Target, an archaeal GYD domain-containing protein: MHFVTLIRFKKKLTKEDVDRTDRIIRENPSVKVREMLWTFGHYDGILVAEAPDAETYLKFILQFTDYLSTETLAAFPREQALKLAGLR

Starting binder, a nanobody: EVQLVESGGGLVQPGGSLRLSCTTSTSITSINSIGWYRQAPGKQRELVASISSSGSTYYADSMKGRFTISRDNARNTVFLEMNNLTTEDTAVYYCNAFLWSSYGRGTDYWGQGTQVTVSS

Predicted starting complex, target first:
Amino acid sequence: MHFVTLIRFKKKLTKEDVDRTDRIIRENPSVKVREMLWTFGHYDGILVAEAPDAETYLKFILQFTDYLSTETLAAFPREQALKLAGLR
Amino acid sequence: EVQLVESGGGLVQPGGSLRLSCTTSTSITSINSIGWYRQAPGKQRELVASISSSGSTYYADSMKGRFTISRDNARNTVFLEMNNLTTEDTAVYYCNAFLWSSYGRGTDYWGQGTQVTVSS
């Protein structure tokens, strides 16, 4: 399943927070992080990922919520979405 | 580029065991995660188990207690031990390596697959 997570920092991030984020990603091999970007606007970051199901992804995201505010969108590849909408 | 070679598939009776191997062309300590996926006819490919470079593991709920993923860093090999097999485990099993590129994008590499058939 595909997910897009929009991120806002709850505080000024420290080097320790970055190291912790990297460790959580590394230690959750069921979640494939495809893109991870810092952004300059209403959101501070975006994460594009795949996981086997929503529960697995939620367990992954919950490990960040003490220092990141998150909004997660279920996502579909464009061709899959077009088929579901009857446009392909 | 990472090349992956699977082996250990075959025909086994229900209740039997198999050990799959995946050998990589690159050190497995430098690969972010290596996983086993399976695809039965007419079904989508599904994650069975995966192991990270740090040794953290994941198992799909239906495989817990029956399947074990492990790694041998010296041989650049990841194993899937499958016990108490049933006919529902019949599928092509694929090894997958997931890596960050030098440009910060996550990329998959896939093996050719190995057939596992569980039948009386």
């Amino acid at each position: 399943m595909h997910f897009v997570t929009l991120i806002r920092f709850k505080k000024k991030l420290t080097k320790e927070d970055v190291d912790r984020t990297d460790r959580i990603i590394r230690e959750n091999p069921s979640v494939k992080v495809r893109e991870m970007l810092w952004t300059f606007g209403h959101y501070d970051g975006i994460l594009v990922a795949e996981a086997p199901d929503a529960e697995t992804y939620l367990k992954f995201i919950l490990q960040f919520t003490d220092y990141l505010s998150t909004e997660t969108l279920a996502a579909f590849p464009r061709e899959q979405a077009l088929k579901l909408a009857g446009l392909r | 580029e990472v090349q992956l070679v699977e082996s250990g598939g075959g025909l086994v009776q229900p209740g039997g065991s198999l050990r799959l191997s995946c050998t990589t062309s690159t050190s497995i300590t430098s690969i972010n995660s290596i996983g086993w996926y399976r695809q039965a006819p007419g079904k989508q490919r599904e994650l069975v188990a995966s192991i990270s470079s740090s040794g953290s593991t994941y198992y799909a709920d239906s495989m817990k207690g029956r399947f074990t993923i492990s790694r041998d860093n010296a041989r650049n090999t990841v194993f899937l031990e499958m016990n108490n097999l049933t006919t529902e485990d019949t599928a092509v099993y694929y090894c997958n390596a997931f890596l960050w590129s030098s440009y910060g994008r996550g990329t998959d590499y896939w093996g050719q697959g190995t057939q596992v058939t569980v039948s009386s």

Residues are numbered sequentially along each chain, not by an antibody scheme. The target site runs from a helix (I25, R26, E27) through a loop (N28 to V31) into a strand (K32 to M36), with P52 nearby. The binder's CDR1 and CDR2 loops face the helix and loop, while CDR3 lies along the strand and its charged K32, R34 and E35. All structures and outcomes here are computational predictions judged at the interface, not measurements. Each mutant is built on the working design, the best so far, which is initially the starting binder.

## Mutant 1: I51F

Problem: Does I51F strengthen predicted binding to the target?

Solution: No, predicted binding gets weaker. Binder I51 in CDR2 only grazes target P29, and the larger phenylalanine does no more. Nearby, binder S52 and S54 gain hydrogen bonds to target E27, but S50 loses its packing on target P29 and S56 its packing on E27. The ring probably disturbs CDR2 without adding useful contact of its own.

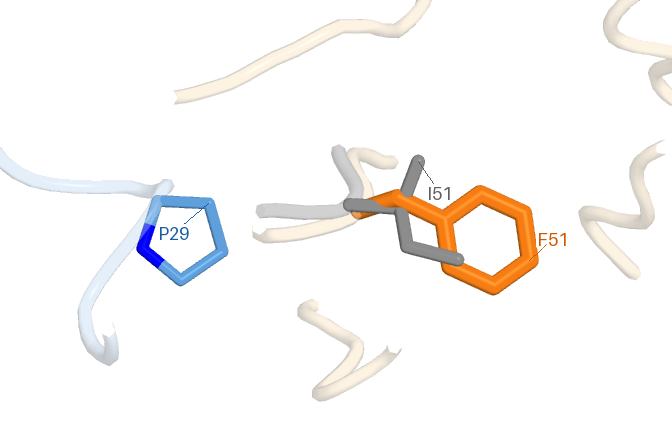
I51F beside target P29, with the old side chain gray, the new one orange and target residues blue. Dashes in these pictures mark polar contacts in a single prediction; the description keeps to bonds found in a majority of the models.

## Mutant 2: I51L and D108W

Problem: Should I expect I51L with D108W to leave binding intact, or change it?

Solution: Expect a large change for the worse. No reliable bound pose emerges. In the working design, binder I51 is marginal to the interface, whereas D108 in CDR3 forms salt bridges with target K32 and R34. Replacing that carboxylate with a bulky neutral ring is the likelier cause, though the mutations are not separated.

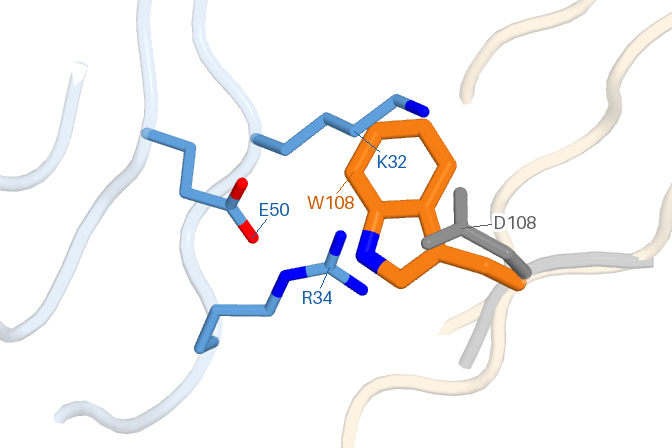
D108W laid onto the working design's pose, near target K32, R34 and E50.

## Mutant 3: S54Y and R105F

Problem: Is predicted binding lower or higher after S54Y with R105F?

Solution: Lower. In CDR2, Y54 keeps serine's contact with target R26 and also reaches E27. In CDR3, F105 gives up arginine's salt bridge to target E35 and only skims the strand. Binder L47 also loses touch with target P52. The lost charge pair may outweigh the added packing.

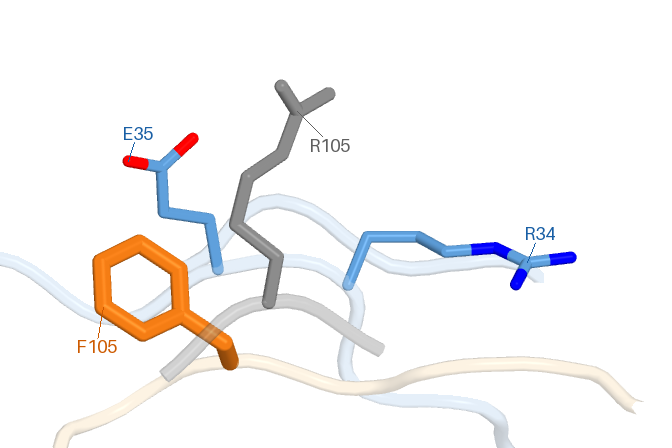
R105F beside target R34 and E35.

## Mutant 4: S54Y and N96Y

Problem: Is the mutant carrying S54Y and N96Y likely to gain or lose affinity?

Solution: It is predicted to lose a great deal, and the binder cannot be placed with confidence. Beforehand, binder S54 rests on target R26, and N96 in CDR3 hydrogen-bonds to target K32. Tyrosine may be too large for the space beside that lysine, but there are no trustworthy new contacts to confirm this.

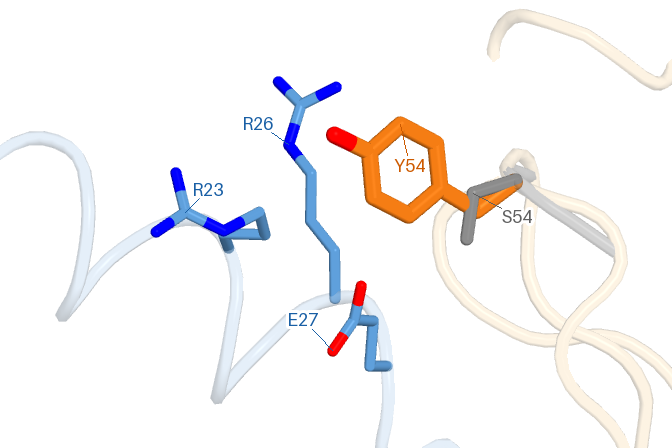
S54Y with target R23, R26 and E27.

## Mutant 5: S50A and F98I

Problem: Judge S50A with F98I: does predicted binding drop?

Solution: Yes, it drops. Binder A50 in CDR2 sits against target P29 as serine does. In CDR3, F98 spans target K32 and R34, but I98 reaches only K32, against which framework Y37 now also packs. A flat ring plausibly covers these long side chains better than a branched one, although S50A may share the blame.

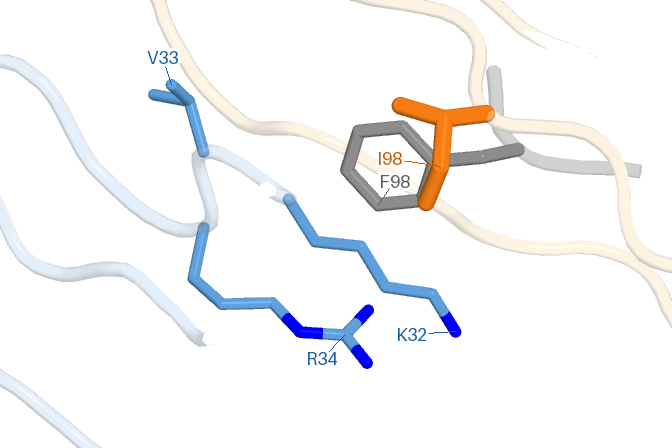
F98I against target K32, V33 and R34.

## Mutant 6: S33Y and F98Y

Problem: How would you characterise the impact of S33Y with F98Y on the bound state?

Solution: The modelled bound state is stabilised, and both mutations enter the working design. Binder S33 in CDR1 touches only target P29. Y33 packs against R26, N28 and P29 and hydrogen-bonds to the target backbone at I25 and N28. Binder Y98 keeps target K32 and trades packing on R34 for a hydrogen bond to the V33 backbone.

Elsewhere, binder N32 meets target R26 and binder S52 and S54 bond to target E27, while some CDR2 and framework packing is lost. Both tyrosines appear to suit exposed backbone, offering a ring for packing and a hydroxyl for bonding, but neither can be credited alone.

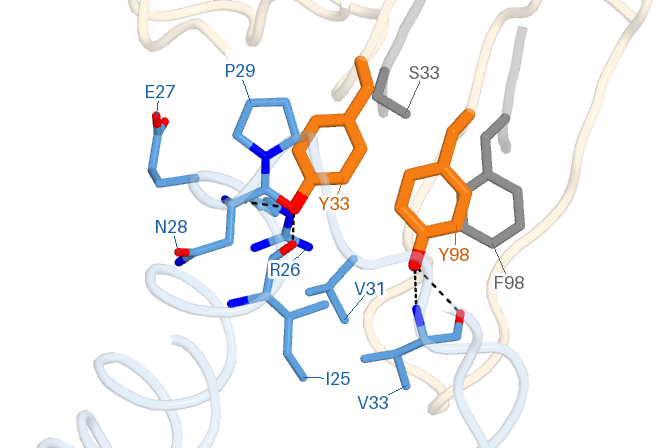
S33Y and F98Y with target I25 to P29, V31 and V33.

## Mutant 7: W100L

Problem: Does W100L strengthen predicted binding?

Solution: Yes, predicted binding strengthens, and W100L is carried forward. Binder W100 in CDR3 contacts target I25, R26, V33 and M36, with hydrogen bonds to D22 and R26. Leucine keeps only V33, so its own contacts do not explain the gain. The smaller side chain may let other residues settle: binder Y33 adds target K32 and a bond to the V31 backbone, and binder S52 regains target P29. However, S52 loses its bond to target E27, and binder N32 leaves target R26.

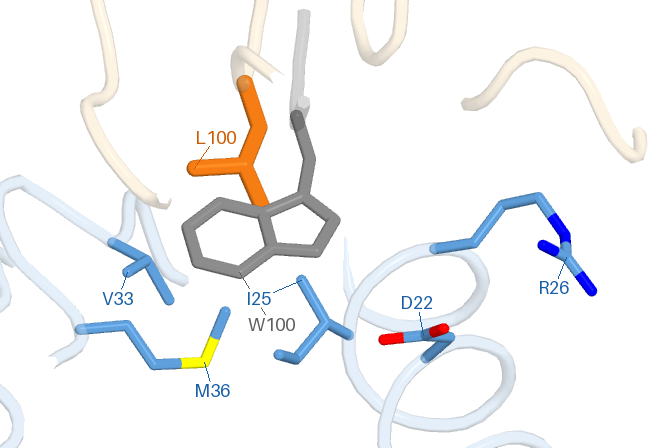
W100L among target D22, I25, R26, V33 and M36.

## Mutant 8: S54I

Problem: Should I expect S54I to leave binding intact, or change it?

Solution: Expect it to stay about the same, so the working design keeps serine. Either side chain at this CDR2 position lies against target R26. The extra hydrophobic bulk finds no new partner, which may be why it makes little difference.

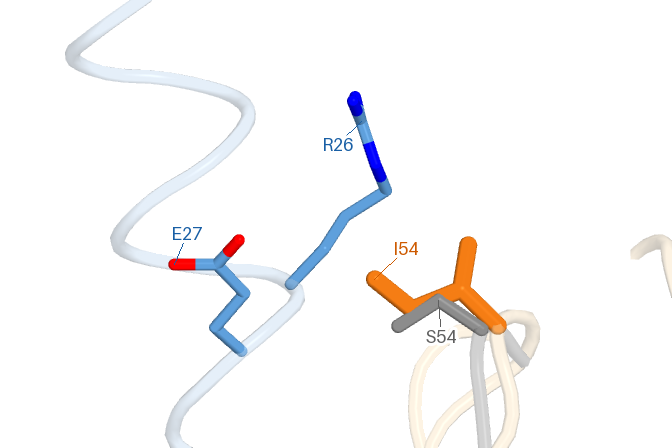
S54I beside target R26 and E27.

## Mutant 9: Y103F and D108N

Problem: Is predicted binding lower or higher after Y103F with D108N?

Solution: Much lower, and the binder adopts a different pose. Binder Y103 in CDR3 only brushes target M36, whereas F103 pairs backbone to backbone with M36 and touches target L37. Binder N108 loses aspartate's salt bridges to target K32 and R34 and ends up grazing R26. Since asparagine is similar in size but neutral, the charge probably helps hold the pose, though Y103F may also contribute to the shift.

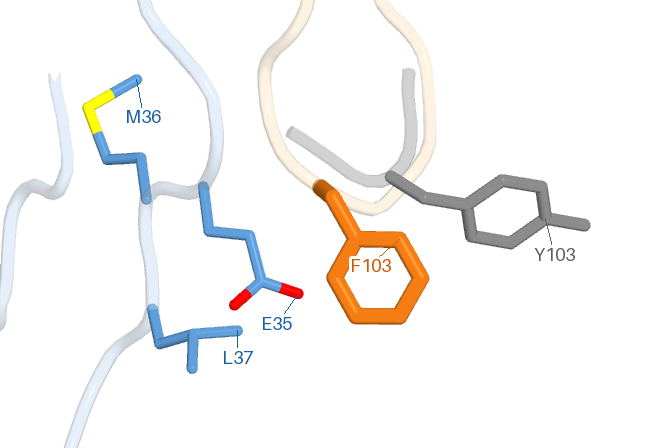
Y103F with target E35, M36 and L37.

## Mutant 10: G104R

Problem: Is the G104R mutant likely to gain or lose affinity?

Solution: A large loss is predicted. Binder G104 in CDR3 makes a main-chain hydrogen bond with the backbone of target M36. Arginine holds no consistent target contact, and binder D108 loses its packing against target K32. Glycine can adopt backbone angles that other residues resist, which may be what lets CDR3 pair with this strand.

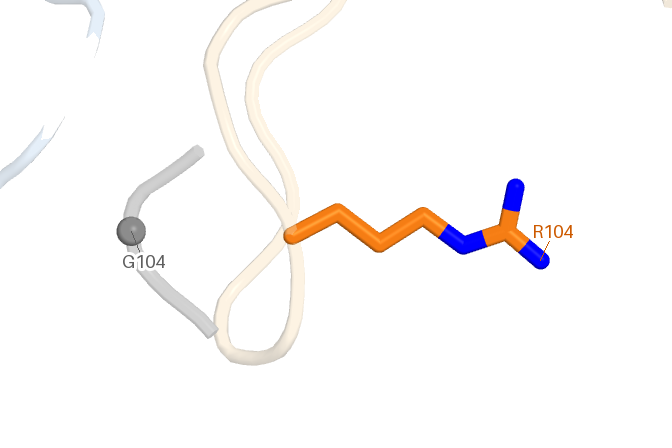
G104R, with the old binder laid onto the new pose and no target residue near enough to draw.

## Mutant 11: N32T and S54I

Problem: Judge N32T with S54I: does predicted binding drop?

Solution: No, it climbs, and both mutations join the working design. Binder N32 in CDR1 has no stable contact, but T32 rests against target R26, while binder I54 now covers both R26 and E27. Binder Y33 adds packing on target I25 and V31, and binder S52 on R26, although D108 packs less on target K32. Because S54I alone changes little, N32T appears to matter, either by itself or by helping isoleucine close around the helix.

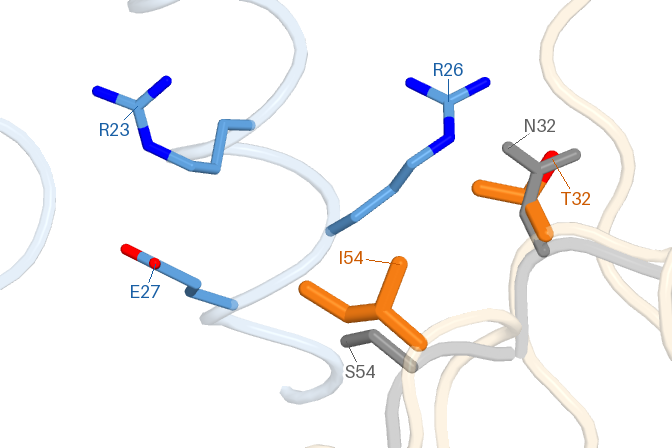
S54I and N32T near target R23, R26 and E27.

## Mutant 12: L100K

Problem: How would you characterise the impact of L100K on the bound state?

Solution: The modelled bound state is strongly destabilised, leaving no dependable pose. Binder L100 sits on target I25 and V33, a hydrophobic patch between helix and strand. Lysine would bring a charge onto that patch, where shedding its surrounding water is probably costly.

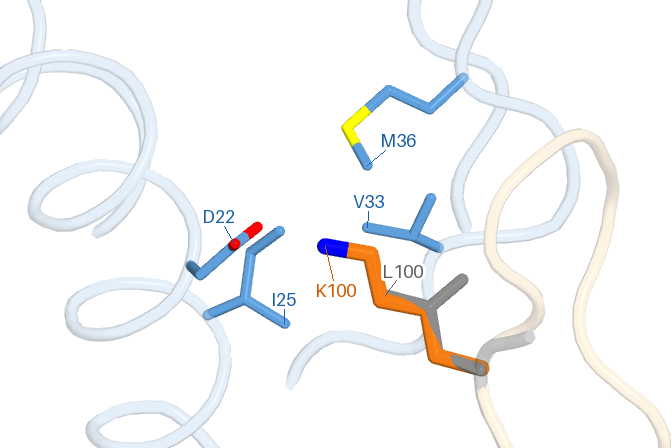
L100K laid onto the working design's pose, among target D22, I25, V33 and M36.

## Mutant 13: Y33A and Y98L

Problem: Does Y33A with Y98L strengthen predicted binding?

Solution: No, predicted binding gets far weaker. Binder A33 retains only target P29, losing tyrosine's bonds to the backbone of I25, N28 and V31. Binder L98 keeps target K32 but loses both packing and bonding to V33. Binder T32 and S52 also stop packing on target R26, and G106 loses a bond to target R34, suggesting that the tyrosines together brace the wider interface.

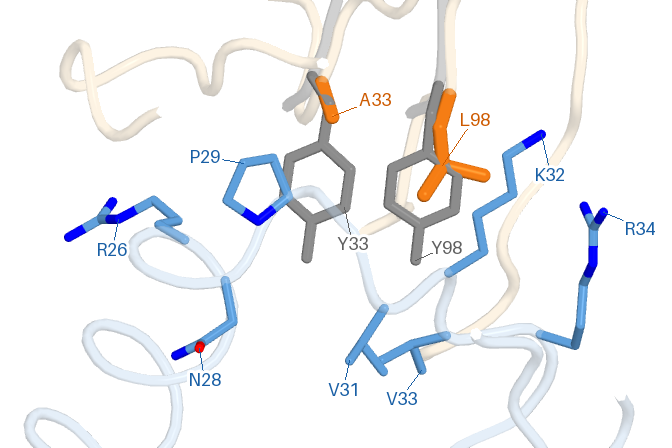
Y33A and Y98L with target R26, N28, P29 and V31 to R34.

## Mutant 14: N96F and Y98L

Problem: Should I expect N96F with Y98L to leave binding intact, or change it?

Solution: Expect it to become much worse. Binder F96 cannot reproduce asparagine's hydrogen bond to target K32 and hardly reaches it, while L98 again loses target V33. Binder Y33 packing on target V31 and a G106 bond to target R34 also disappear. This stretch of strand seems to need polar partners, which neither new side chain supplies.

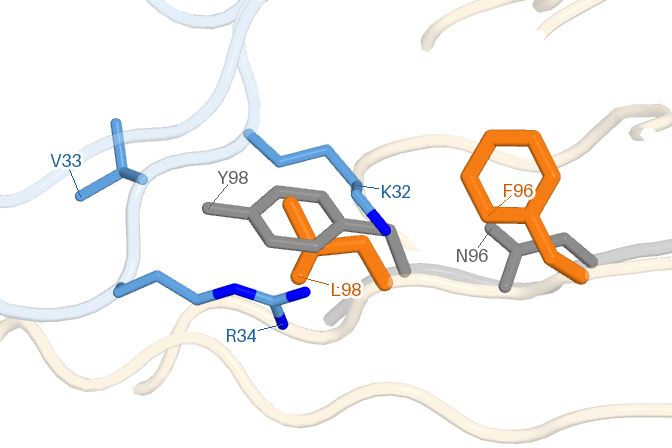
Y98L and N96F beside target K32, V33 and R34.

## Mutant 15: S52T and G106D

Problem: Is predicted binding lower or higher after S52T with G106D?

Solution: Far lower, with no convincing pose. In the working design, binder S52 bonds to the backbone of target R26 and fits against R26 and P29, while binder G106 pairs with the backbone of target R34. Threonine's extra methyl could crowd CDR2, or aspartate could upset the CDR3 pairing. This mutant cannot distinguish the two.

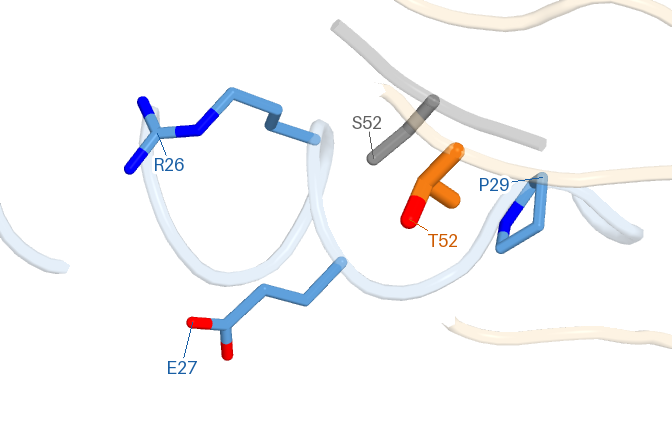
S52T near target R26, E27 and P29.

## Mutant 16: G104T and G106D

Problem: Is the mutant carrying G104T and G106D likely to gain or lose affinity?

Solution: It is predicted to lose heavily, and its placement is uncertain. These CDR3 glycines bond through their backbones to target M36 and R34, respectively. Aspartate might look like a good partner for R34, but adding side chains here probably prevents the close approach or backbone shape that the pairing requires.

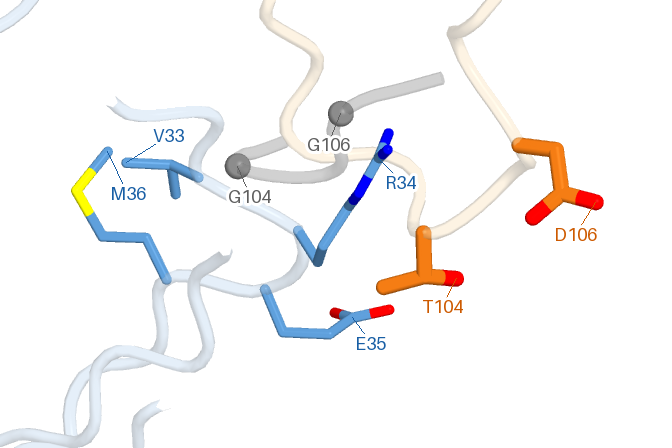
G104T and G106D laid onto the working design's pose, along target V33 to M36.

## Mutant 17: Y33W

Problem: Judge Y33W: does predicted binding drop?

Solution: Yes, it drops sharply. Binder W33 bonds to the backbone of target R26 and lies against R26, E27 and P29, abandoning tyrosine's bonds to I25, N28 and V31. Binder T32 and S52 lose their packing on target R26, Y58 shifts from target P52 to P29, and D108 regains packing on target K32. An aromatic ring alone seems insufficient, since tryptophan lacks the hydroxyl with which tyrosine reaches the loop's backbone.

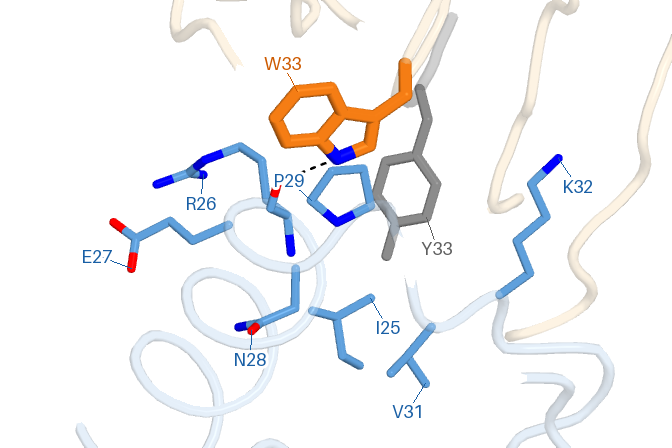
Y33W with target I25 to P29, V31 and K32.

## What the predictions favor

The best design overall is mutant 11, which carries N32T, S33Y, S54I, F98Y and W100L. It is predicted to bind far better than the starting binder, with a confidently modelled interface.

Its sequence: EVQLVESGGGLVQPGGSLRLSCTTSTSITSITYIGWYRQAPGKQRELVASISSIGSTYYADSMKGRFTISRDNARNTVFLEMNNLTTEDTAVYYCNAYLLSSYGRGTDYWGQGTQVTVSS

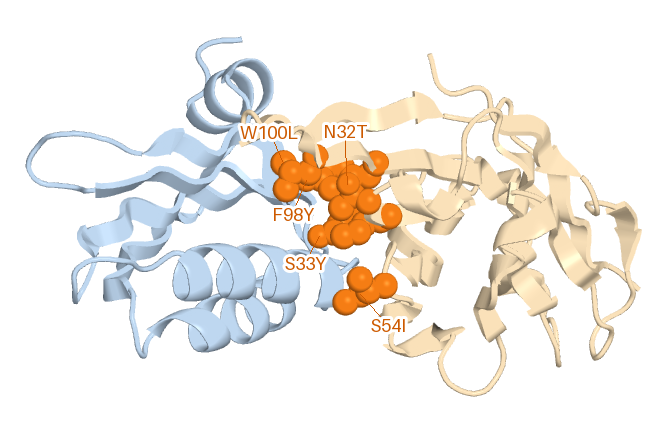
The whole final complex, with the target pale blue, the binder pale orange and side chains that differ from the start as orange spheres.

The predictions favor a binder that hydrogen-bonds to this target's exposed backbone. Tyrosine at binder position 33 serves the helix end and loop, tyrosine at 98 serves the strand, and glycines at 104 and 106 pair with target M36 and R34. The strand's charges are best met by complementary partners: binder D108 for target K32 and R34, binder R105 for target E35, and the small polar N96 for K32.

Packing is favored from modest side chains, with binder L100 on target I25 and V33, and binder T32, S52 and I54 together around target R26. The predictions disfavor a ring at binder position 51, lysine at 100, tryptophan at 33 and replacement of G104. On the less direct evidence of paired mutations, they also disfavor replacing G106, removing the salt bridges, or putting purely hydrophobic side chains at 96 and 98.